# Fitting a minibinder to a sigma-24 subunit

The surface this binder covers is mostly helical, with aromatic and aliphatic side chains lying among charged ones. It belongs to an ECF-subfamily RNA polymerase sigma-24 subunit from Oscillospiraceae, and the 63-residue minibinder meets it with two helices. All structures and binding effects here are computed predictions, so experiments might show something different.

Target sequence: MEDQQIIEMYLQRNENAVVHTERKYTKYCRTIAKHILHIPEDADEAINETWLAAWNSIPPHIPECLQTFLGKLTRNISLKRVRSDKAIKRGADEVRVIYDEVAEWLRSDQNVEQQVSEQALAEEIEHFLENISDTERNLFVRRYWYMQSISEIAENHGFSESKVKSMLFRTRKKLYAKLKKENYL

Starting binder: MSKKALRLIIKNIVKFFKAALNLLKSGDKSEEAFEAVYRQRMKDRAETLEEMEKEEEEEEEEE

Structure prediction before any mutation:
Amino acid sequence: MEDQQIIEMYLQRNENAVVHTERKYTKYCRTIAKHILHIPEDADEAINETWLAAWNSIPPHIPECLQTFLGKLTRNISLKRVRSDKAIKRGADEVRVIYDEVAEWLRSDQNVEQQVSEQALAEEIEHFLENISDTERNLFVRRYWYMQSISEIAENHGFSESKVKSMLFRTRKKLYAKLKKENYL
Amino acid sequence: MSKKALRLIIKNIVKFFKAALNLLKSGDKSEEAFEAVYRQRMKDRAETLEEMEKEEEEEEEEE
Repeated sequence: MEDQQIIEMYLQRNENAVVHTERKYTKYCRTIAKHILHIPEDADEAINETWLAAWNSIPPHIPECLQTFLGKLTRNISLKRVRSDKAIKRGADEVRVIYDEVAEWLRSDQNVEQQVSEQALAEEIEHFLENISDTERNLFVRRYWYMQSISEIAENHGFSESKVKSMLFRTRKKLYAKLKKENYL
Repeated sequence: MSKKALRLIIKNIVKFFKAALNLLKSGDKSEEAFEAVYRQRMKDRAETLEEMEKEEEEEEEEE
């Protein structure tokens, strides 16, 4: 269904506008929410809140681009949820787990200094990630970008937690060796 | 995932690793320290997402 038809349904107060919005834009909005919120249940709640916000906003707002409008709603809702005390505590717990995981890796470097720009380091990591398998790259991004737990990653890939831990460890070890060889660590 | 999107994600991951290294050097393992890292992490991810969305729009317009 075209976006203009969907917007007309909102203006006519036809509740099927929400059904068509959900069908067309759930994947897009979920991607946005998951980039901001690290728990799948929180992301699903954020996109459900997005549907209600669109219903209450159109009218009087008439978006020129429905997709961009929904993206902005989802982002703002997701950011607001991140600031809740409950979300902060859960997120801090996962940051601690990831910190402990990488601290052992980072501790082996005796003289990590601010000699290398963040830009140069990011370019080396980018090159590294482009040259590993899609599976290895996906696990790395899920762990360190999305801050997903080992159990969530395992569930998403159909792996055991032991396999996920092993693959992440090997990937970190390869990255560390590459960065050390090239004098970034 | 596009090459540009991956680059933006990696820049964010680097910031997180540097924040973790700073915590390691300071020895600060307080709940408040981890909460601060999380808050900054989520703010940075939101900004990165906005940049990725803009680039997707530009790519669509160039077609």

## Round 1: N12W/L21F/F34Q/E35R

In binder helix 1, N12 touches target W145 and L21 touches target L106. In helix 2, F34 covers target A92, V95, R96 and Y99, while E35 meets A92. Are these replacements a gain, a loss or a wash?

A predicted loss, so the starting design stays. W12 and F21 keep their partners and R35 shifts to target I88, but Q34 only grazes R96. Losing the broad ring at 34 is a plausible cause, though it is not isolated.

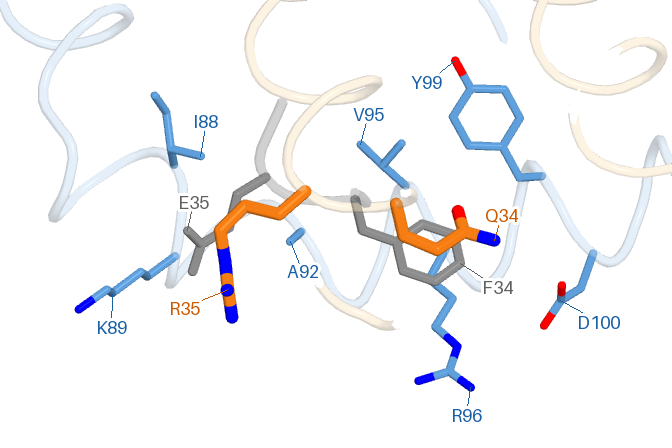
F34Q/E35R near target I88, A92, V95, R96 and Y99, with old side chains gray, new ones orange and target residues blue. The close-ups each come from a single predicted structure, whose polar contacts are dashed; the text counts only contacts that most of the models share.

## Round 2: R7K

R7, in binder helix 1, forms a salt bridge with target E126. Is R7K expected to enhance or reduce affinity?

Neither, and R7 stays. Lysine touches E126 without the bridge, suggesting that the pairing contributes little.

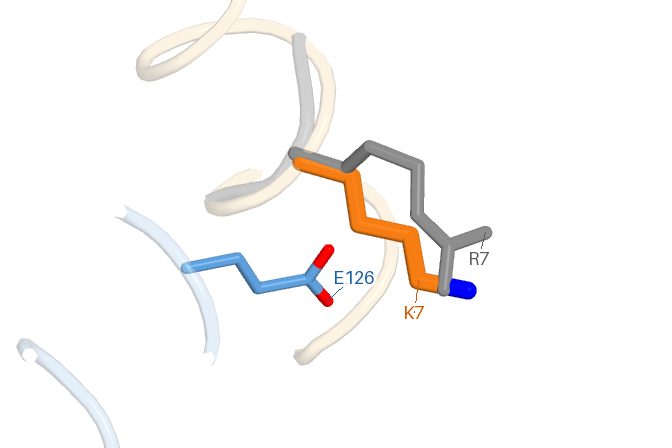
R7K beside target E126.

## Round 3: E35K

Binder E35 rests against target A92. Does E35K improve predicted affinity?

No, it holds steady, and E35 stays. Lysine adds contact with target I88, but charge seems unimportant beside these nonpolar residues.

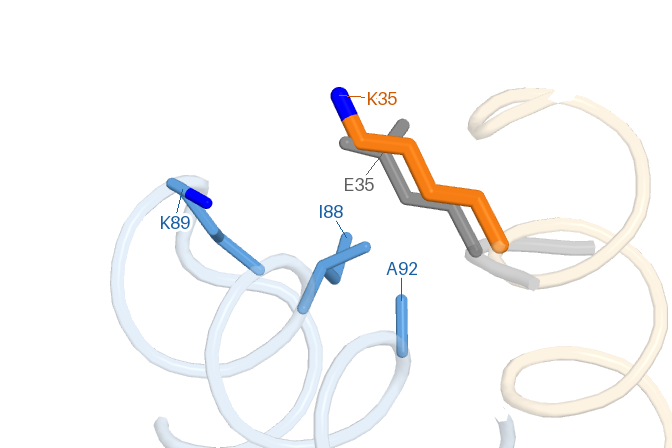
E35K with target I88, K89 and A92.

## Round 4: F16V/L24Y/F34V/M42Y

Binder F16 and F34 share target V95, L24 lies against target Y99, L106 and R107, and M42 meets target V82. Would this variant lose grip?

Yes, its predicted grip loosens greatly, and it is dropped. The binder cannot be placed reliably, so contacts offer no explanation. Shrinking both phenylalanines may remove needed hydrophobic surface.

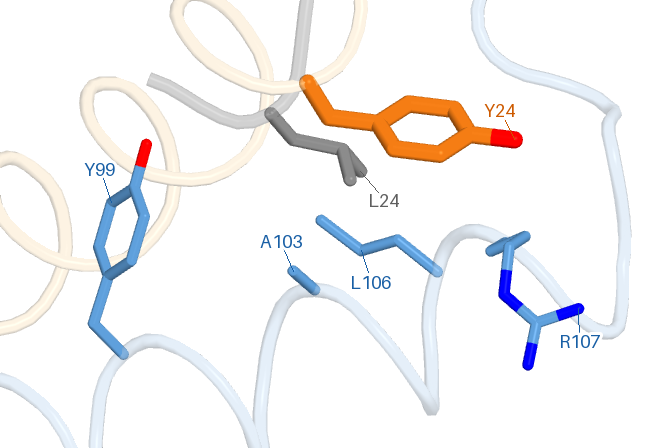
L24Y among target Y99, A103, L106 and R107.

## Round 5: L6M

L6, early in binder helix 1, brushes target E130 and V141. Is L6M expected to increase affinity?

No change is expected, so L6 stays. Flexible methionine settles against V141, apparently too small an addition to matter.

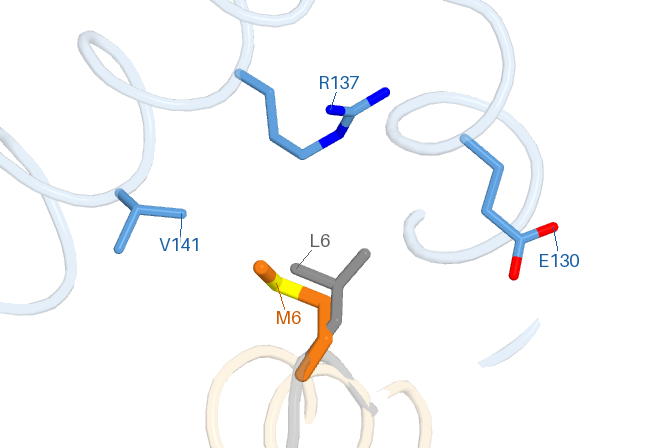
L6M near target E130, R137 and V141.

## Round 6: K3H/I13F/K18Y/M42L

Binder K3 skims target E126 and E130, and I13 nestles against target F140, Y144 and W145. K18 forms a salt bridge with target E118, and M42 touches target V82. Gain, loss or wash?

A predicted loss, and the set is discarded. No dependable bound structure emerges to explain it. Phenylalanine at 13 might crowd the target's rings, but any of the replacements could contribute.

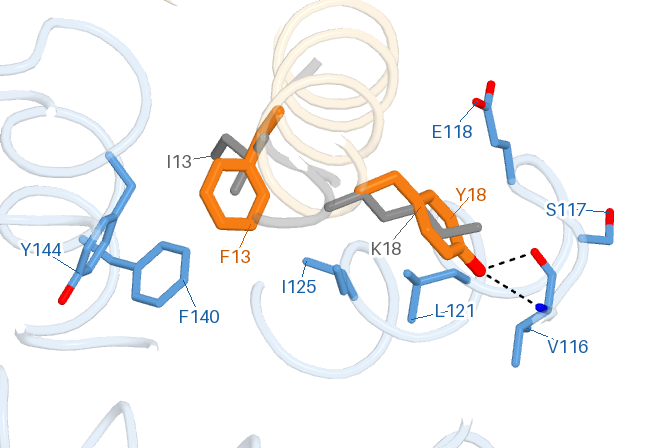
I13F/K18Y near target E118, L121, F140 and Y144.

## Round 7: R41H

R41, in binder helix 2, lies against target W145 and hydrogen-bonds to the backbone of Y144 and W145. Should R41H enhance or reduce affinity?

A large enhancement is expected, making this the best design so far. Histidine keeps the W145 contact and backbone bond and adds target M147, while binder N12 gains a hydrogen bond to W145. The compact ring probably fits here better than a long, charged arginine, letting its neighbours settle.

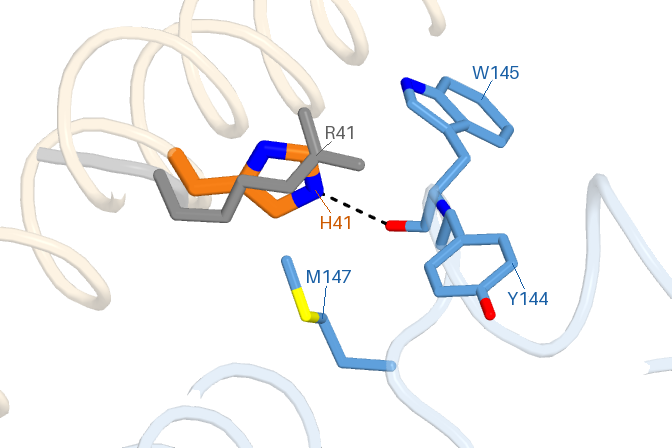
R41H with target Y144, W145 and M147.

## Round 8: K25R

K25, late in binder helix 1, touches target V112. Does K25R improve affinity?

No, predicted affinity is steady, and K25 stays. Arginine forms a salt bridge with target E113, whose benefit may be offset by the cost of shedding water.

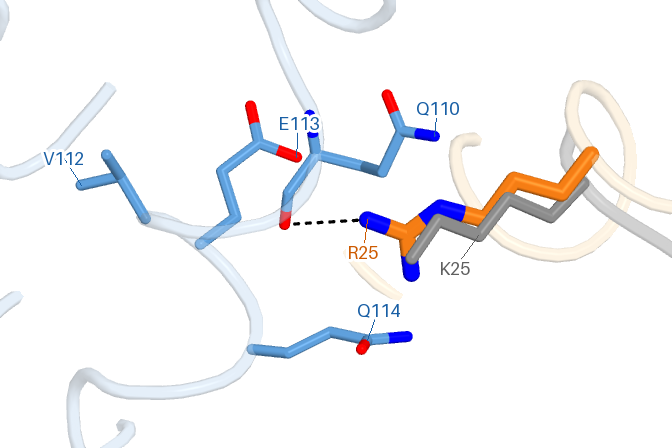
K25R near target V112 and E113.

## Round 9: K3Q/R7K/N12S/E35L

Binder K3 lies near target E126 and E130, R7 pairs with E126, N12 hydrogen-bonds to target W145, and E35 touches target A92. Would these replacements loosen the grip?

Yes, the modelled grip loosens, and they are dropped. Q3, S12 and L35 make only glancing contact, and K7 lacks the salt bridge. Since R7K alone is neutral in round 2, a likelier culprit is serine, which seems too short to hold W145.

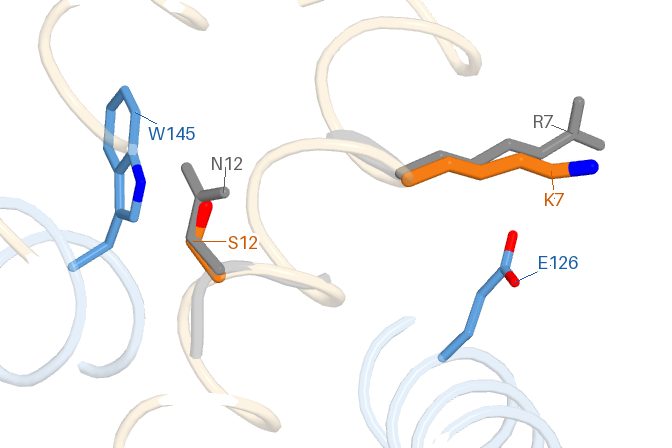
R7K/N12S with target E126 and W145, the old binder overlaid on the new pose.

## Round 10: L21A/L24E/R45M/L49M

Binder L21 touches target L106, and L24 meets target Y99, L106 and R107. In helix 2, R45 hydrogen-bonds to the backbone of target W145 and Y146, and L49 touches W145. Is this set expected to increase affinity?

Yes, an increase is expected, and it becomes the best design so far. A21 largely lets go of L106, while M45 stays against W145 and Y146 without the backbone bonds. E24 keeps leucine's partners, adding a hydrogen bond to Y99 and a salt bridge with R107. M49 spreads across target I36, R75, L79, W145 and Y146. The polar match at 24 and flexible reach at 49 may both help, but neither is tested alone.

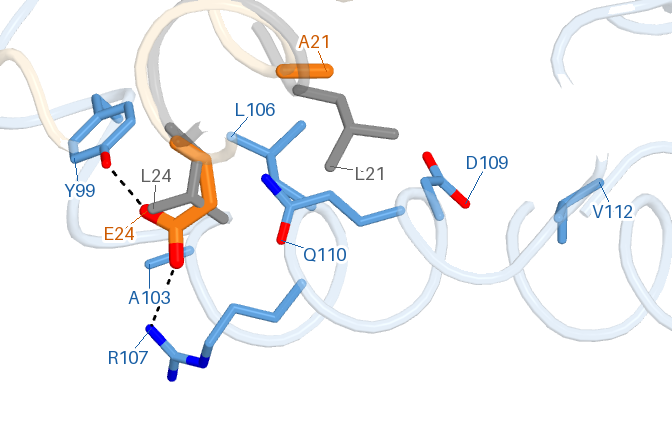
L21A/L24E near target Y99, L106 and R107.

## Round 11: A20L

A20, in binder helix 1, scarcely reaches target Y99 and L106. Is A20L a gain, a loss or a wash?

A predicted wash, so A20 stays. Leucine reaches both residues, and the contacts do not explain why that brings no benefit.

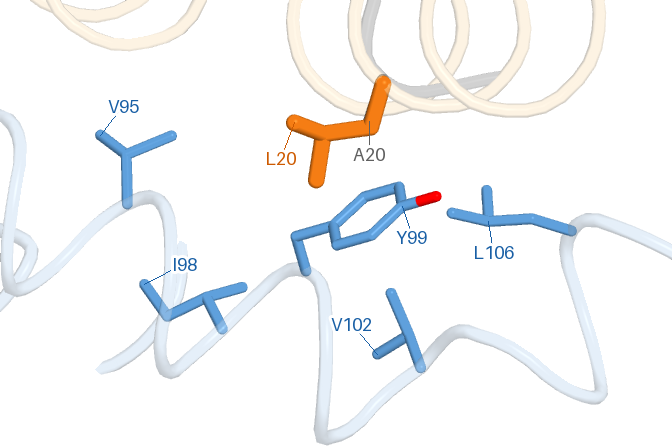
A20L beside target Y99, V102 and L106.

## Round 12: K25N

Binder K25 now has no lasting contact with the target. Is K25N expected to enhance or reduce affinity?

Neither, and K25 stays. Asparagine also finds no partner, as suits a position that seems peripheral.

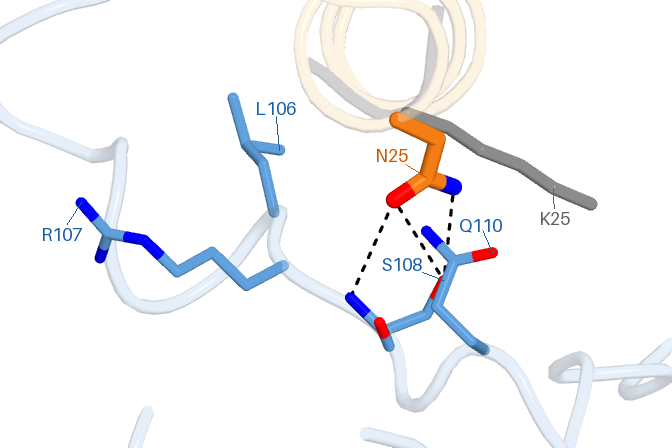
K25N near target L106, R107 and Q110.

## Round 13: K18R/E31Q/E35Q/M45R

Binder K18 touches target E118, and E31 pairs with target K89. E35 meets target I88 and A92, and M45 lies against target W145 and Y146. Does this set improve affinity?

No, computed affinity is steady, and the set is not kept. R18 hydrogen-bonds to the backbone of target V116, Q31 trades its salt bridge for a hydrogen bond to target R96, and R45 regains its backbone bonds. Unless effects cancel, methionine at 45 is probably not the source of the round 10 gain.

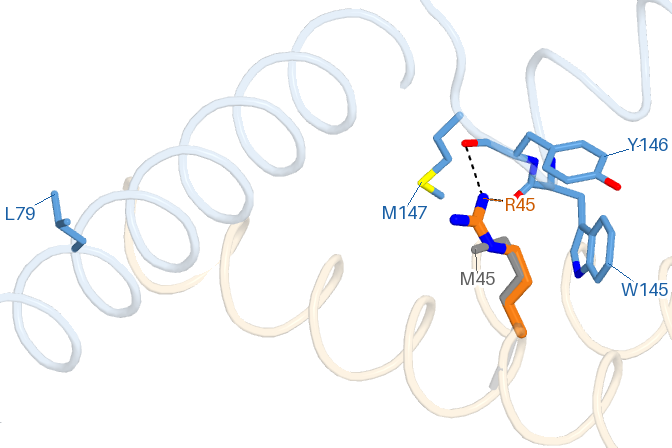
M45R with target L79, W145, Y146 and M147.

## Round 14: R7H

Binder R7 still forms its salt bridge with target E126. Would R7H lose grip?

No, predicted grip stays the same, and R7 remains. Histidine hydrogen-bonds to E126 instead, again suggesting that the bridge is dispensable.

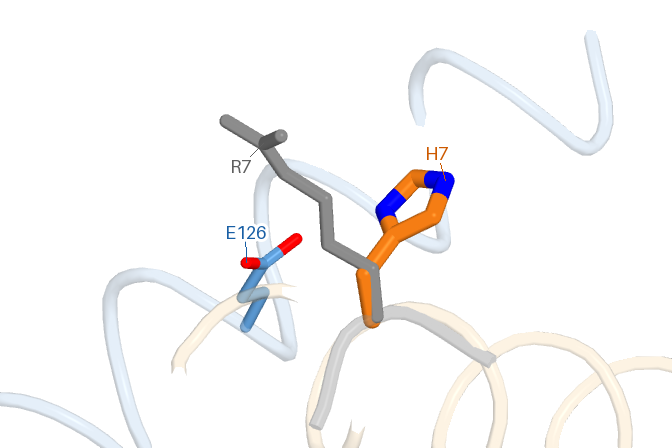
R7H beside target E126.

## Round 15: F16Y/F34V/Y38L/T48I

Binder F16, F34 and Y38 gather around target V95, with F16 and Y38 also reaching target M147. Binder T48 touches target W145. Is this set expected to increase affinity?

No, a large decrease is expected, and it is discarded. I48 keeps W145, but Y16 and V34 hardly meet the target, and L38 loses target G91 and M147. Breaking up the aromatic cluster is the likely cause, though the blame cannot be divided.

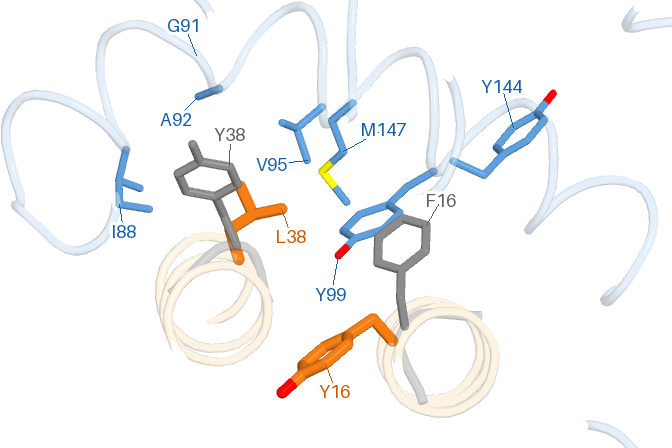
F16Y/Y38L near target I88, V95, Y99 and M147.

## Round 16: I9V/A21Q/L23F/Y38M

Binder I9 contacts target V141 and W145, while A21 and L23 graze target L106 and Y99, respectively. Y38 covers target I88, G91, V95 and M147. Gain, loss or wash?

A large predicted loss, so nothing is kept. V9 retains its partners, Q21 stays marginal and F23 engages Y99. Like leucine before it, M38 loses G91 and M147. A flat ring may be needed over the space glycine leaves, although position 38 is not changed alone.

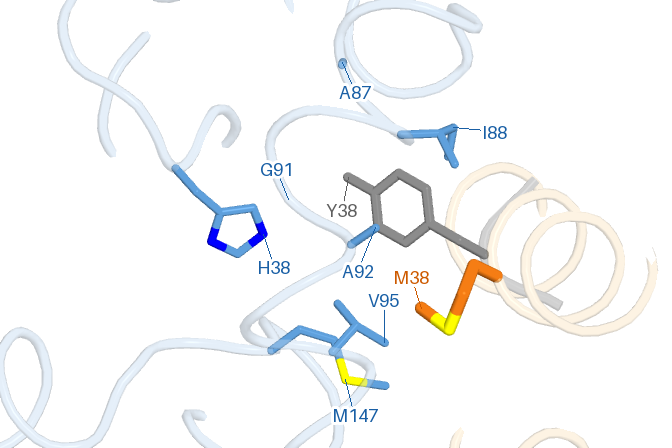
Y38M among target I88, G91, V95 and M147.

## Round 17: K29V

K29, in the binder's loop, touches target Y99 and makes a backbone hydrogen bond to target R96. Should K29V enhance or reduce affinity?

Neither is expected, and K29 stays. Valine keeps the Y99 contact without the bond, so a hydrocarbon contact may suffice here.

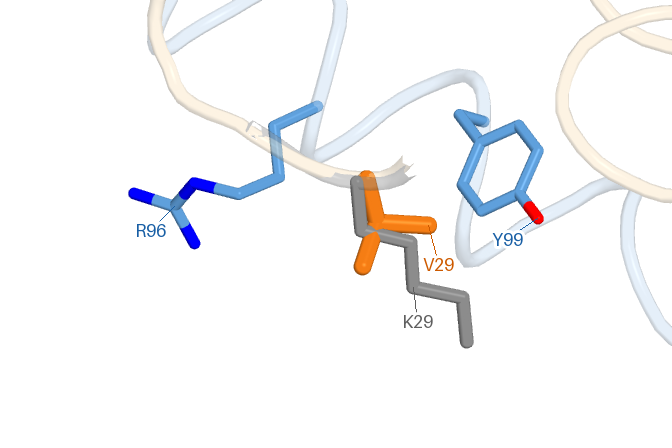
K29V with target R96 and Y99.

## Round 18: I13Y

Binder I13 sits against target F140, Y144 and W145. Does I13Y improve affinity?

No, predicted affinity drops, and I13 stays. Tyrosine keeps only Y144, which binder F17 no longer reaches. The bulky ring probably fits poorly and displaces its neighbours, consistent with the loss for the set containing I13F.

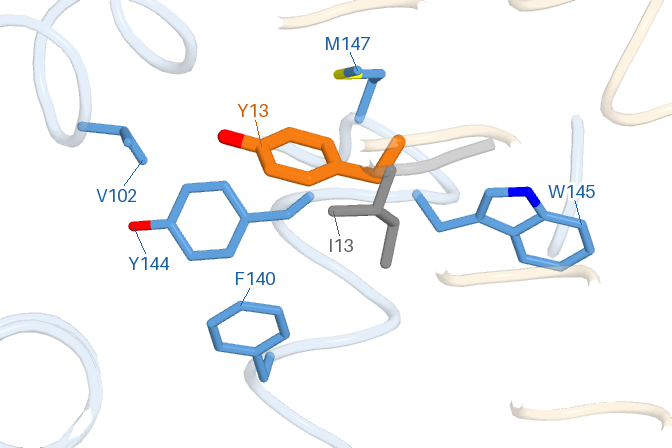
I13Y among target F140, Y144 and W145.

## What this target wants from a binder

The best design overall comes from round 10 and carries L21A/L24E/R41H/R45M/L49M. It is predicted to bind far better than the start, with a confidently modelled interface.

Final binder: MSKKALRLIIKNIVKFFKAAANLEKSGDKSEEAFEAVYRQHMKDMAETMEEMEKEEEEEEEEE

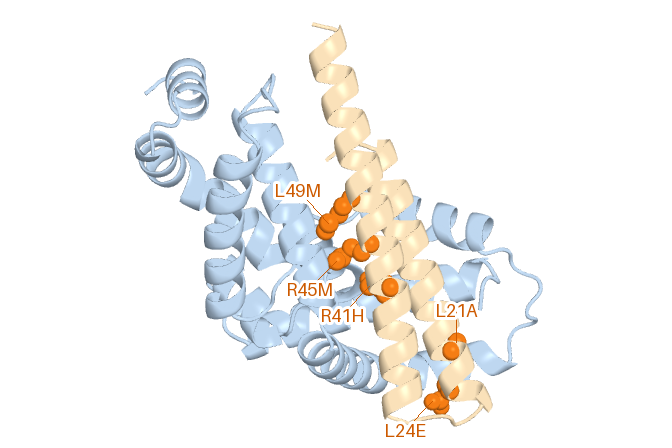
The final complex, with the target pale blue, the binder pale orange and side chains that differ from the start as orange spheres.

The predictions favor a hydrophobic face on binder helix 1. I10 and V14 lie along the target helix around A122, while I9, I13 and F17 cover the patch around target F140 and W145. They also favor keeping binder F16, F34 and Y38 around target V95, though that evidence comes from combined replacements.

Beside target W145, the clearest preference is for a compact, hydrogen-bonding histidine at binder position 41, probably supported by N12. Glutamate at 24, facing target Y99 and R107, and a long, flexible methionine at 49 are favored as part of a set.

The predictions argue against a bulky ring at binder position 13 and against shrinking the aromatics at 16, 34 and 38. The single replacements tried at 6, 7, 20, 25, 29 and 35 leave predicted affinity about the same, even when they add a contact or a salt bridge.